# Shaping a minibinder against a LuxR-type helix-turn-helix protein

The surface covered by the binder joined a partly hydrophobic stretch near the target's N-terminus to a polar patch of helices and loops rich in charged side chains. The target was an HTH luxR-type domain-containing protein from Tessaracoccus, possibly a single domain of it, and the binder was a helical protein of 94 residues.

Target sequence: MGQRLARYPGLVVAPNPVAGGVDGALTRRQREVLQALAEGGTMADVARRLVVSTETVRSTAKAAYKRLGAGDRAGALAIARARGLI

Starting binder: SRELIRKLADIKRVLKILLRSPKILKKKIKRFRKEILKKYEGSPNREVALILDSFIDLLDNIADNDGLSDKEAKRRLRAYKRAVEAAYREVKSQ

Here is the predicted structure of the unmutated complex.
């Protein structure tokens, strides 16, 4: 499950197909955020770990999703894992 | 968990309002985004926090996609609403 909502599996937006490559597309911060999310943390958990606001984490994640051609966390993590980015 | 039930009900209400509208208005989605964050951001309940993240992702995916038709936006909202309804029933049965 792309989100940590195993008890509620339908609360995940389906991944969008990847439109772009991974040709160095993720910044260091974007990779850090995706890695932390892959470990199952909430946006708030990641914010505490990286010492930034939760909205900064959401904004960084959204930019990463766009670069990967993903529509949400689950899609982004699936694509990033498939491409070895995390 | 009363907070989780309340949050699922709030999300369902927002989805109903958006789905009843003839157009999916970006500014209306952003207003609901702000309302839901104001109410639930910082919750110590992990399930509430995860569902908040999921719902905000949905709203952003729709609001920030300039090429998304109202029909496709509504399809995504309806799918998510079905999942919210299922989650609501699951939580209430516990």
């Amino acid at each position: 499950m792309g989100q940590r909502l195993a008890r509620y599996p339908g609360l995940v937006v389906a991944p969008n197909p990847v439109a772009g490559g991974v040709d160095g597309a993720l910044t260091r911060r974007q990779r850090e955020v995706l890695q932390a999310l892959a470990e199952g943390g909430t946006m708030a958990d990641v914010a505490r770990r990286l010492v930034v606001s939760t909205e900064t984490v959401r904004s960084t994640a959204k930019a990463a999703y766009k670069r990967l051609g993903a529509g949400d966390r689950a899609g982004a993590l699936a694509i990033a894992r498939a491409r070895g980015l995390i | 968990s009363r907070e989780l039930i309340r949050k699922l009900a709030d999300i369902k209400r927002v989805l109903k309002i958006l789905l009843r509208s003839p157009k999916i208005l970006k500014k209306k989605i952003k207003r609901f985004r702000k309302e839901i964050l104001k109410k639930y951001e910082g919750s110590p309940n992990r399930e509430v926090a995860l569902i908040l993240d999921s719902f905000i992702d949905l709203l952003d995916n729709i609001a920030d996609n300039d090429g998304l038709s109202d029909k496709e936006a509504k399809r995504r909202l309806r799918a998510y609403k079905r999942a919210v309804e299922a989650a609501y029933r699951e939580v209430k049965s516990q």

Nothing here was measured in the laboratory: all structures and effects on binding were predicted by computation. Each mutant of the binder was built on the current lead, the best design up to that point, and compared with it. Its mutations were carried forward only if it became the new lead.

## Mutant 1: D57F+L58F

In the binder's third helix, D57 lay against target D72 and hydrogen-bonded to the backbone of R73, while L58 touched target V13. The mutant came out far behind in the prediction, and the starting design remained the lead. No reliable binding arrangement emerged. Adjacent aromatic rings may have been too bulky here, and phenylalanine could not reproduce the aspartate's hydrogen bond.

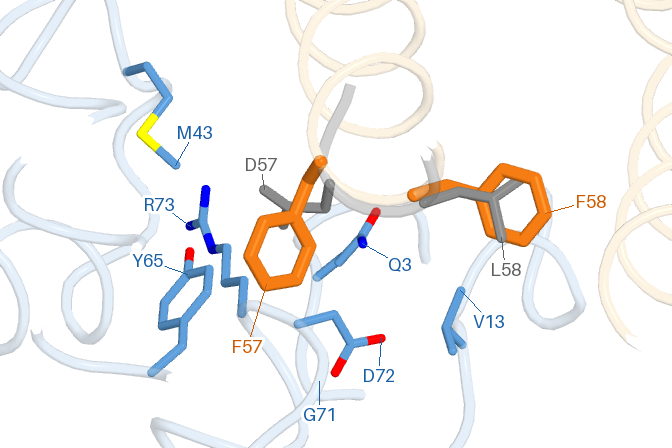
D57F+L58F laid onto the earlier design's pose near target V13, D72 and R73, with old side chains gray, new ones orange and target residues blue. These views use one predicted model apiece and draw its polar contacts as dashes; the text goes by what most predictions agree on, which may be fewer bonds.

## Mutant 2: K7L+Y80W

K7, in the first helix, had no lasting contact with the target; Y80, in the fourth, rested on target L11. Predicted affinity rose sharply, making this the current lead. W80 still met L11, binder L7 stayed out of the interface, and binder D57 gained packing and a hydrogen bond with target Y65. The larger indole ring plausibly covered the hydrophobic loop better, although a contribution from K7L could not be excluded.

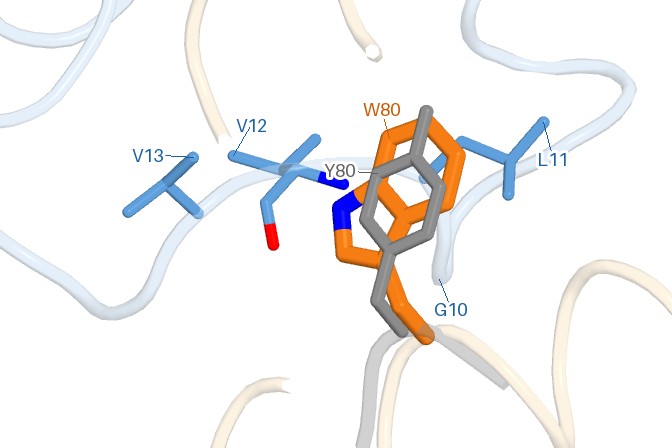
Y80W beside target G10, L11, V12 and V13.

## Mutant 3: R46H+A49G

R46, in the third helix, formed a salt bridge with target D45 and a hydrogen bond to the G40 backbone, but sat near the positive R4. Binder A49 touched target T42. The pair was predicted to be helpful, and both mutations entered the current lead. H46 and G49 only brushed the target, while binder R76 gained a hydrogen bond to target N16. Relief of charge repulsion may have outweighed the lost bonds.

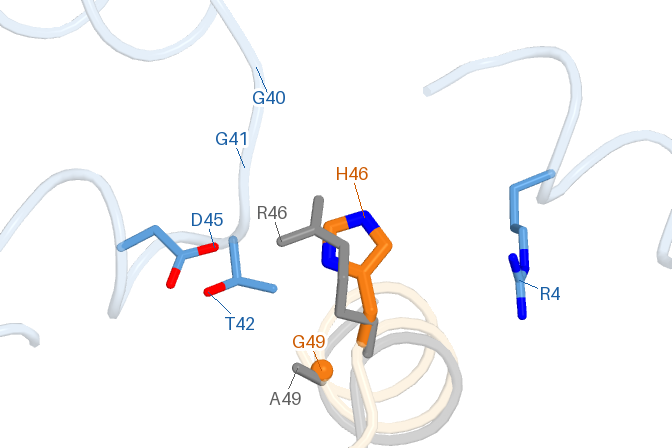
R46H+A49G near target R4, G40, T42 and D45.

## Mutant 4: N61L+A87L

N61, in the third helix, touched target V13 and hydrogen-bonded to N16; A87, in the fourth, lay against target Y8. This mutant ranked worse. L61 met target G71 instead, and L87 reached target R4, Y8 and L11, but binder I51 lost its contacts with Y8 and L11. The leucines apparently traded away a hydrogen bond and displaced existing packing.

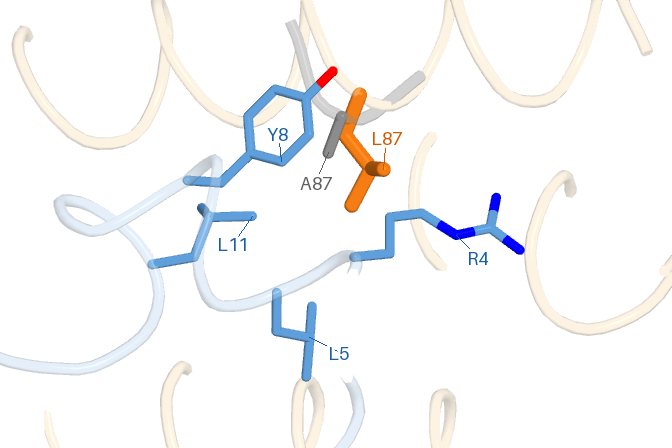
A87L among target R4, L5, Y8 and L11.

## Mutant 5: D57F+W80Y

D57 hydrogen-bonded to target Y65 and the R73 backbone. In the current lead, W80 both covered target L11 and hydrogen-bonded to the V12 backbone. Predicted affinity fell. F57 lay against target K62, Y65 and G71, and Y80 kept L11, but neither retained its predecessor's hydrogen bonding. Nonpolar contact seemed a poor substitute.

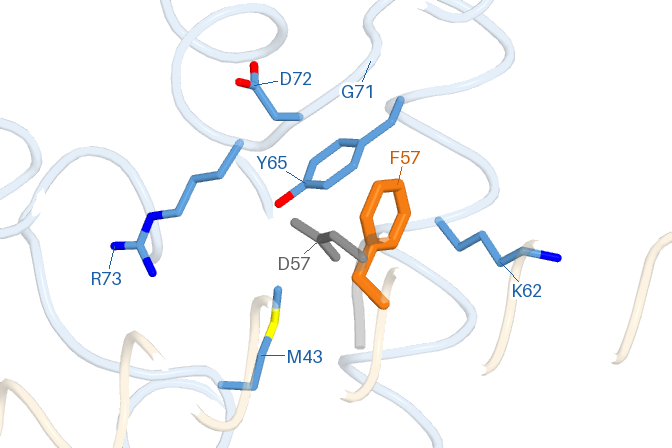
D57F near target K62, Y65, G71 and R73.

## Mutant 6: W80Y+A86R

The reversal of W80, the partner of target L11 and V12, was combined with a mutation at A86, a fourth-helix residue with no regular target contact. By the model, the mutant was less likely to bind. Y80 touched target L11 and V13 without bonding to V12, and R86 found no partner. This pointed toward the value of tryptophan, without isolating it.

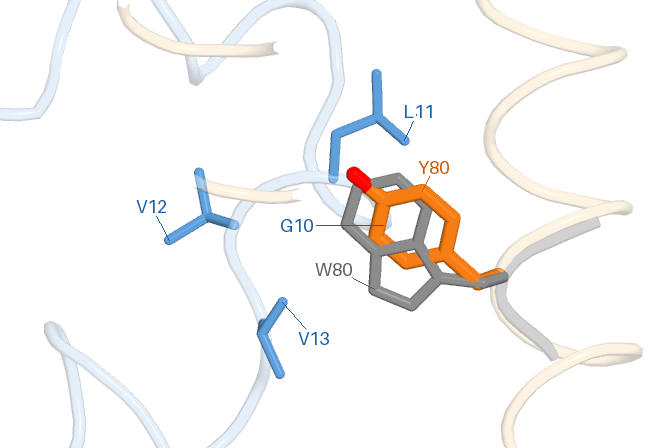
W80Y alongside target G10, L11, V12 and V13.

## Mutant 7: R33E+L58V

R33, in the second helix, formed a salt bridge with target E55, close to the positive R58 and K62. Binder L58 rested on target V13. The mutations were predicted to be very harmful. Neither new side chain held a target contact. Glutamate would be expected to repel E55, and valine was probably too short to reach V13.

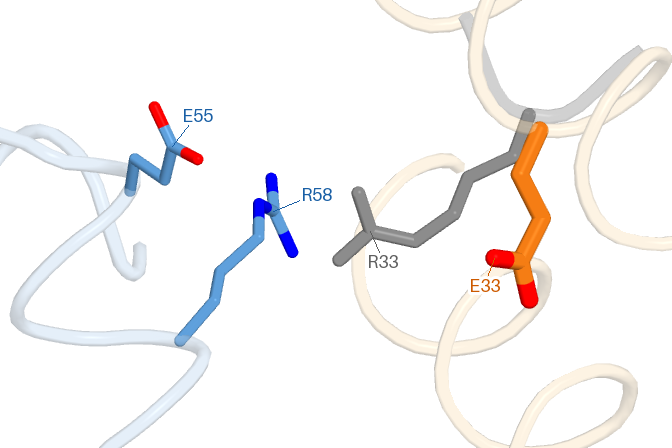
R33E near target E55 and R58.

## Mutant 8: L50M+D53Q

Both positions lay in the third helix. L50 touched target L5 and T42, while D53 bonded to the backbone of target M43 and formed a salt bridge with R58. The mutant ranked far worse, and the model could not place it with confidence. Losing the compact, charged aspartate was a plausible cause, though methionine's share was unknown.

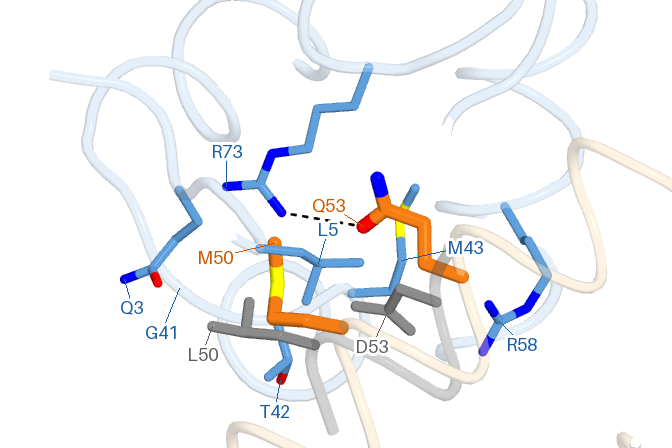
L50M+D53Q near target L5, T42, M43 and R58.

## Mutant 9: L37Y+A87G

L37, in the second helix, grazed target E55 and R58, and A87 contacted target Y8. Predicted affinity dropped steeply. Y37 and G87 made only faint contacts, and the salt bridges from binder R33 to target E55 and binder E41 to target R58 disappeared. Tyrosine may have disturbed these charge pairs, while glycine removed a packing methyl group and could have loosened the helix.

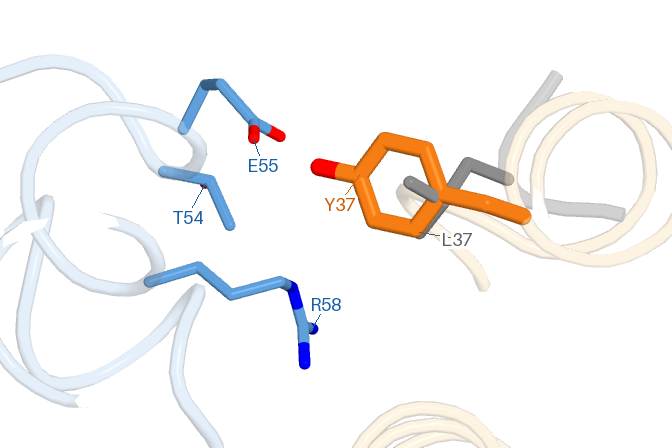
L37Y beside target T54, E55 and R58.

## Mutant 10: D60N+Q94Y

D60, in the third helix, lay against target K62, and the terminal Q94 just reached target R7. The mutant came out behind in the prediction. N60 kept the K62 contact, Y94 had no stable partner, and binder R33 lost its salt bridge. A neutral amide probably complemented the lysine less well than a carboxylate.

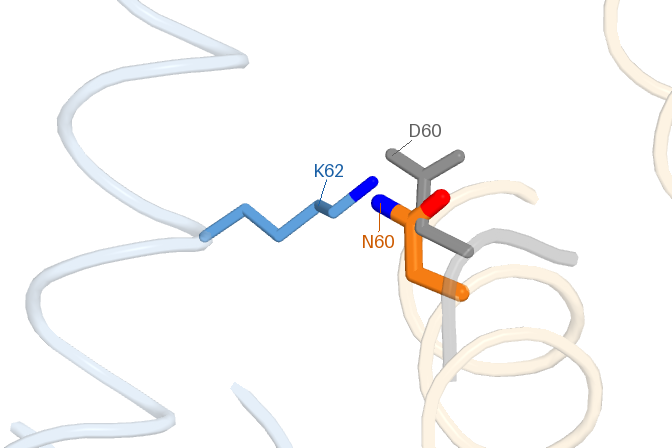
D60N next to target K62.

## Mutant 11: L50A+S54N

L50 contacted target L5 and T42; one helical turn away, binder S54 skimmed target L5 and L11. Together the mutations were predicted to be harmful. A50 met target Q3 and L5, and N54 touched target G2 and bonded to the L11 backbone. However, binder N65 and R76 lost their hydrogen bonds to target N16, suggesting that the local gain had shifted the wider interface.

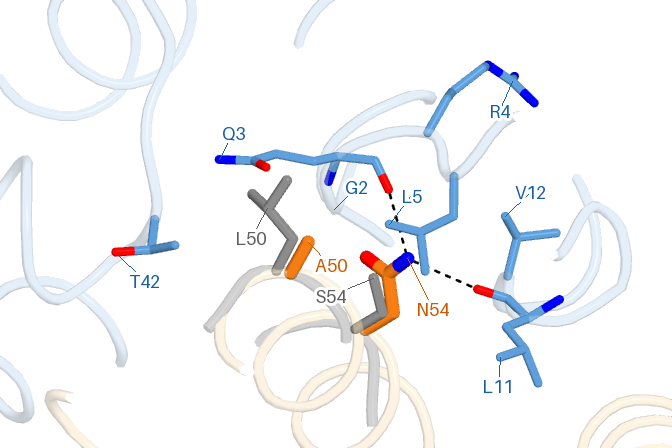
L50A+S54N near target G2, Q3, L5, L11 and T42.

## Mutant 12: L37Q+D57H

L37 sat at the fringe of target E55 and R58, whereas D57 engaged target Y65, D72 and R73. The model rated this mutant much less likely to bind. Q37 hydrogen-bonded to E55, and H57 touched Y65 and bonded to the target G71 backbone, but the aspartate's original hydrogen bonds were gone. Polarity alone appeared insufficient at position 57.

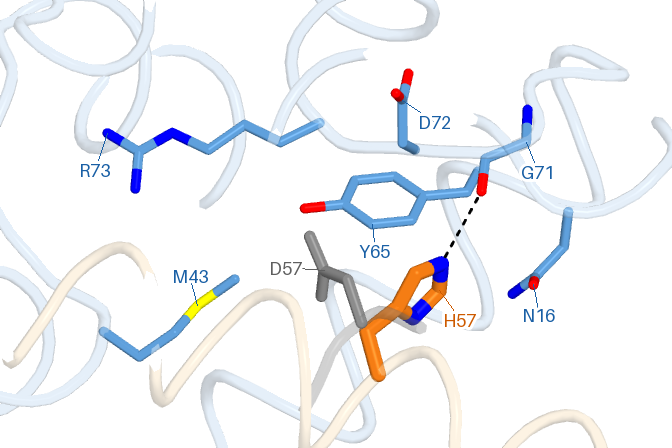
D57H near target Y65, G71, D72 and R73.

## Mutant 13: L50A+A83G

L50, the partner of target L5 and T42, was shortened along with A83, which faced target G10 and L11 from the fourth helix. The pair was predicted to be roughly harmless, and the lead was unchanged. A50 touched target R4, G83 kept only slight contact, and binder E90 gained a salt bridge to target R7, which may have compensated. Leucine thus seemed dispensable at position 50, making S54N the likelier liability in mutant 11.

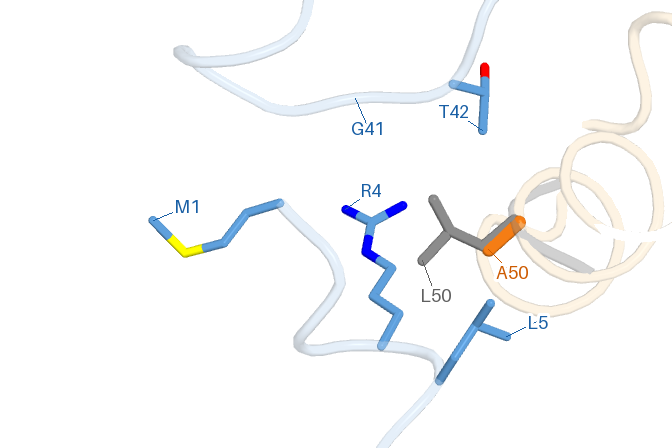
L50A near target R4, L5 and T42.

## Mutant 14: L37A+S93N

L37 lightly touched target E55 and R58, and S93, late in the fourth helix, had no persistent target contact. The mutant ranked worse. Neither replacement engaged the target, and binder N65 and R76 lost their bonds to target N16. The contacts at the mutated sites did not explain the result.

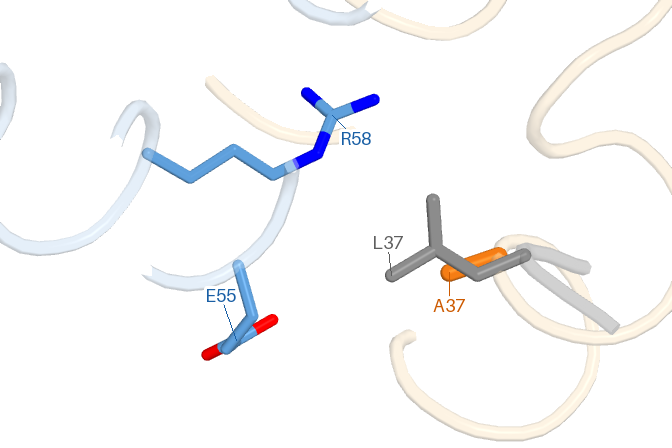
L37A near target E55 and R58.

## Mutant 15: A83L+A87F

These fourth-helix alanines faced the target closely, A83 at G10 and L11 and A87 at Y8. Predicted affinity fell by a wide margin. L83 kept the same partners, and F87 spread over target R4, L5, Y8 and L11. Yet binder I51, D57 and L58 lost packing against target Y8, Y65 and V13, respectively. The added bulk probably wedged the third helix out of position.

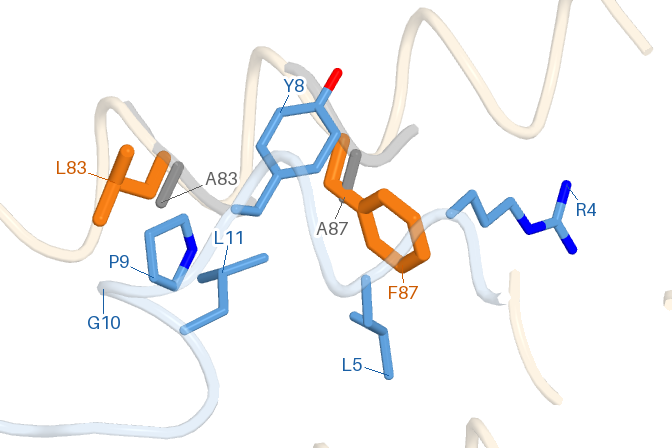
A83L+A87F against target R4, L5, Y8, G10 and L11.

## Mutant 16: S54V+V91I

S54 had only glancing contact with target L5 and L11, and V91, in the fourth helix, rested on target Y8. In the prediction, the mutant came out behind. V54 met L5 and I91 kept Y8, but binder contacts with target Y65 and N16 were lost. As with asparagine, a larger residue at position 54 may have altered how the binder sat.

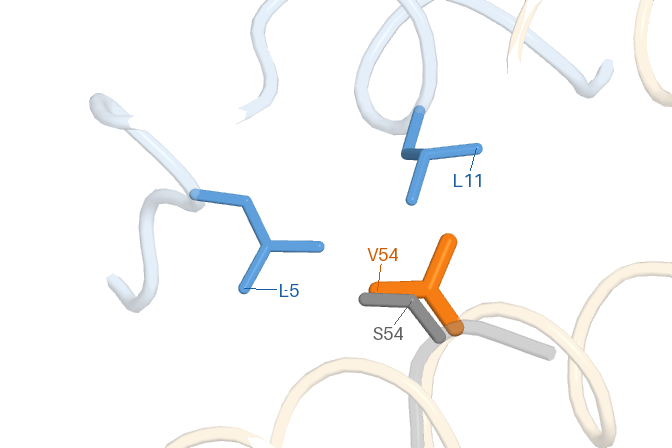
S54V beside target L5 and L11.

## Mutant 17: D60R+R76Q

D60 adjoined target K62, and R76, in the fourth helix, hydrogen-bonded to target N16. This combination ranked far worse. R60 remained against K62, while Q76 touched target A14 and no longer bonded to N16. Placing arginine beside lysine probably added repulsion, consistent with the earlier hint that position 60 suited an acid.

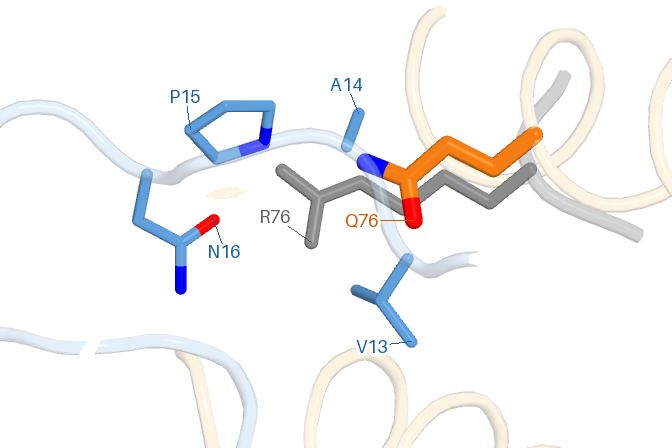
R76Q near target A14 and N16.

## Mutant 18: L4D+L58E

Binder L4, in the first helix, grazed target Y8, and L58 contacted target V13. The mutant was far less likely to bind, by the model. D4 hydrogen-bonded to Y8, but E58 lost V13, and neighboring D57 lost contacts with target Y65, D72 and R73. Charges at these hydrophobic positions may have upset both the interface and the binder's own packing.

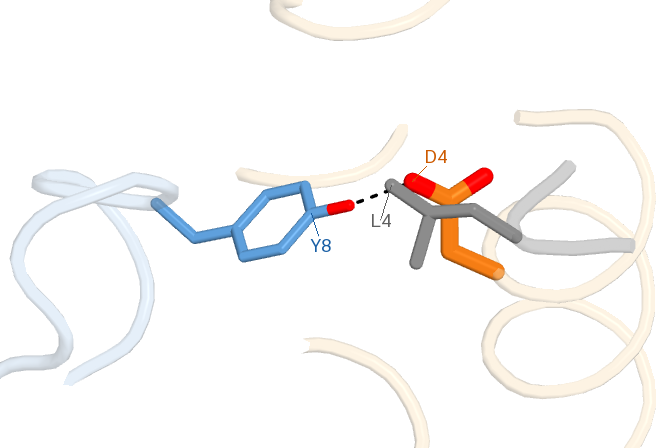
L4D next to target Y8.

## Mutant 19: R33A+W80Y

R33 supplied the salt bridge to target E55, and W80 engaged target L11 and the V12 backbone. The prediction put this mutant far behind. A33 made no lasting contact, and Y80 touched target L11 and V13 without the hydrogen bond. The decline exceeded that of mutant 6, which shared W80Y, suggesting that the R33 salt bridge mattered.

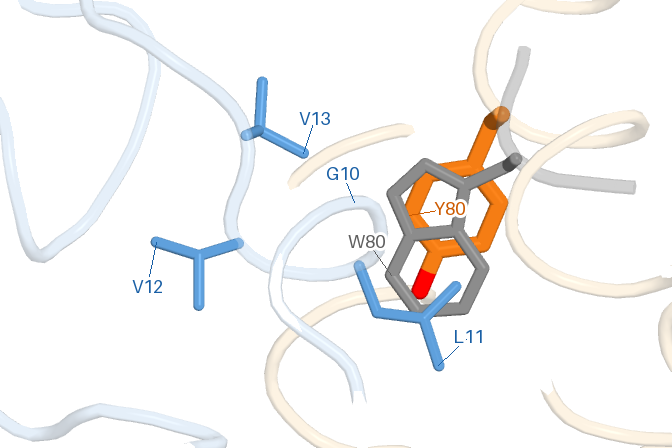
W80Y near target G10, L11, V12 and V13.

## What the predictions favored

The best design overall was mutant 3, carrying K7L+R46H+A49G+Y80W. It ranked far better than the starting binder, and its interface was modelled with confidence.

Final binder: SRELIRLLADIKRVLKILLRSPKILKKKIKRFRKEILKKYEGSPNHEVGLILDSFIDLLDNIADNDGLSDKEAKRRLRAWKRAVEAAYREVKSQ

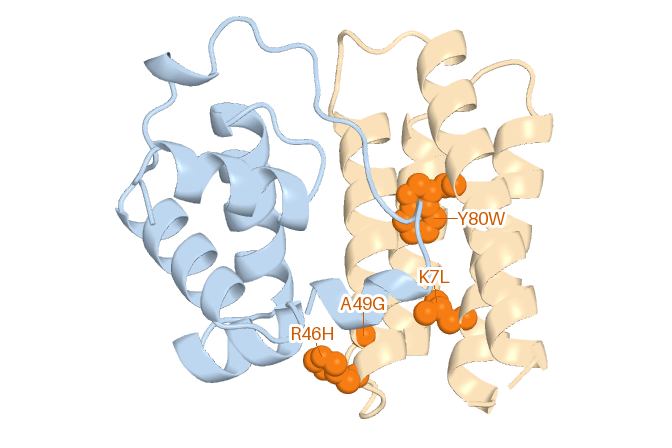
The final complex, with the target pale blue, the binder pale orange and side chains that differ from the start as orange spheres.

Because mutations came in pairs, preferences at single positions remained inferences. Over the target's hydrophobic stretch, the predictions favored tryptophan at binder position 80 against L11 and V12, leucine at 58 against V13, and small residues at 54, 83 and 87. Binder I51 and V91 completed the packing around target Y8, while position 50 tolerated alanine in one pairing.

On the polar patch, they favored aspartate at binder position 57 for target Y65 and R73, aspartate at 53 and glutamate at 41 for target R58, acids at 60 and 64 for target K62, and arginine at 33 for target E55. Binder N61, N65 and R76 offered hydrogen bonds to target N16. Leucine was best retained at 37, and histidine at 46 with glycine at 49 was preferred to the original pair.

The changes to avoid, by these predictions, were added bulk where the helices lay close to the target, charge at hydrophobic positions, and the removal or reversal of paired charges. New local contacts repeatedly failed to help when established ones were lost elsewhere.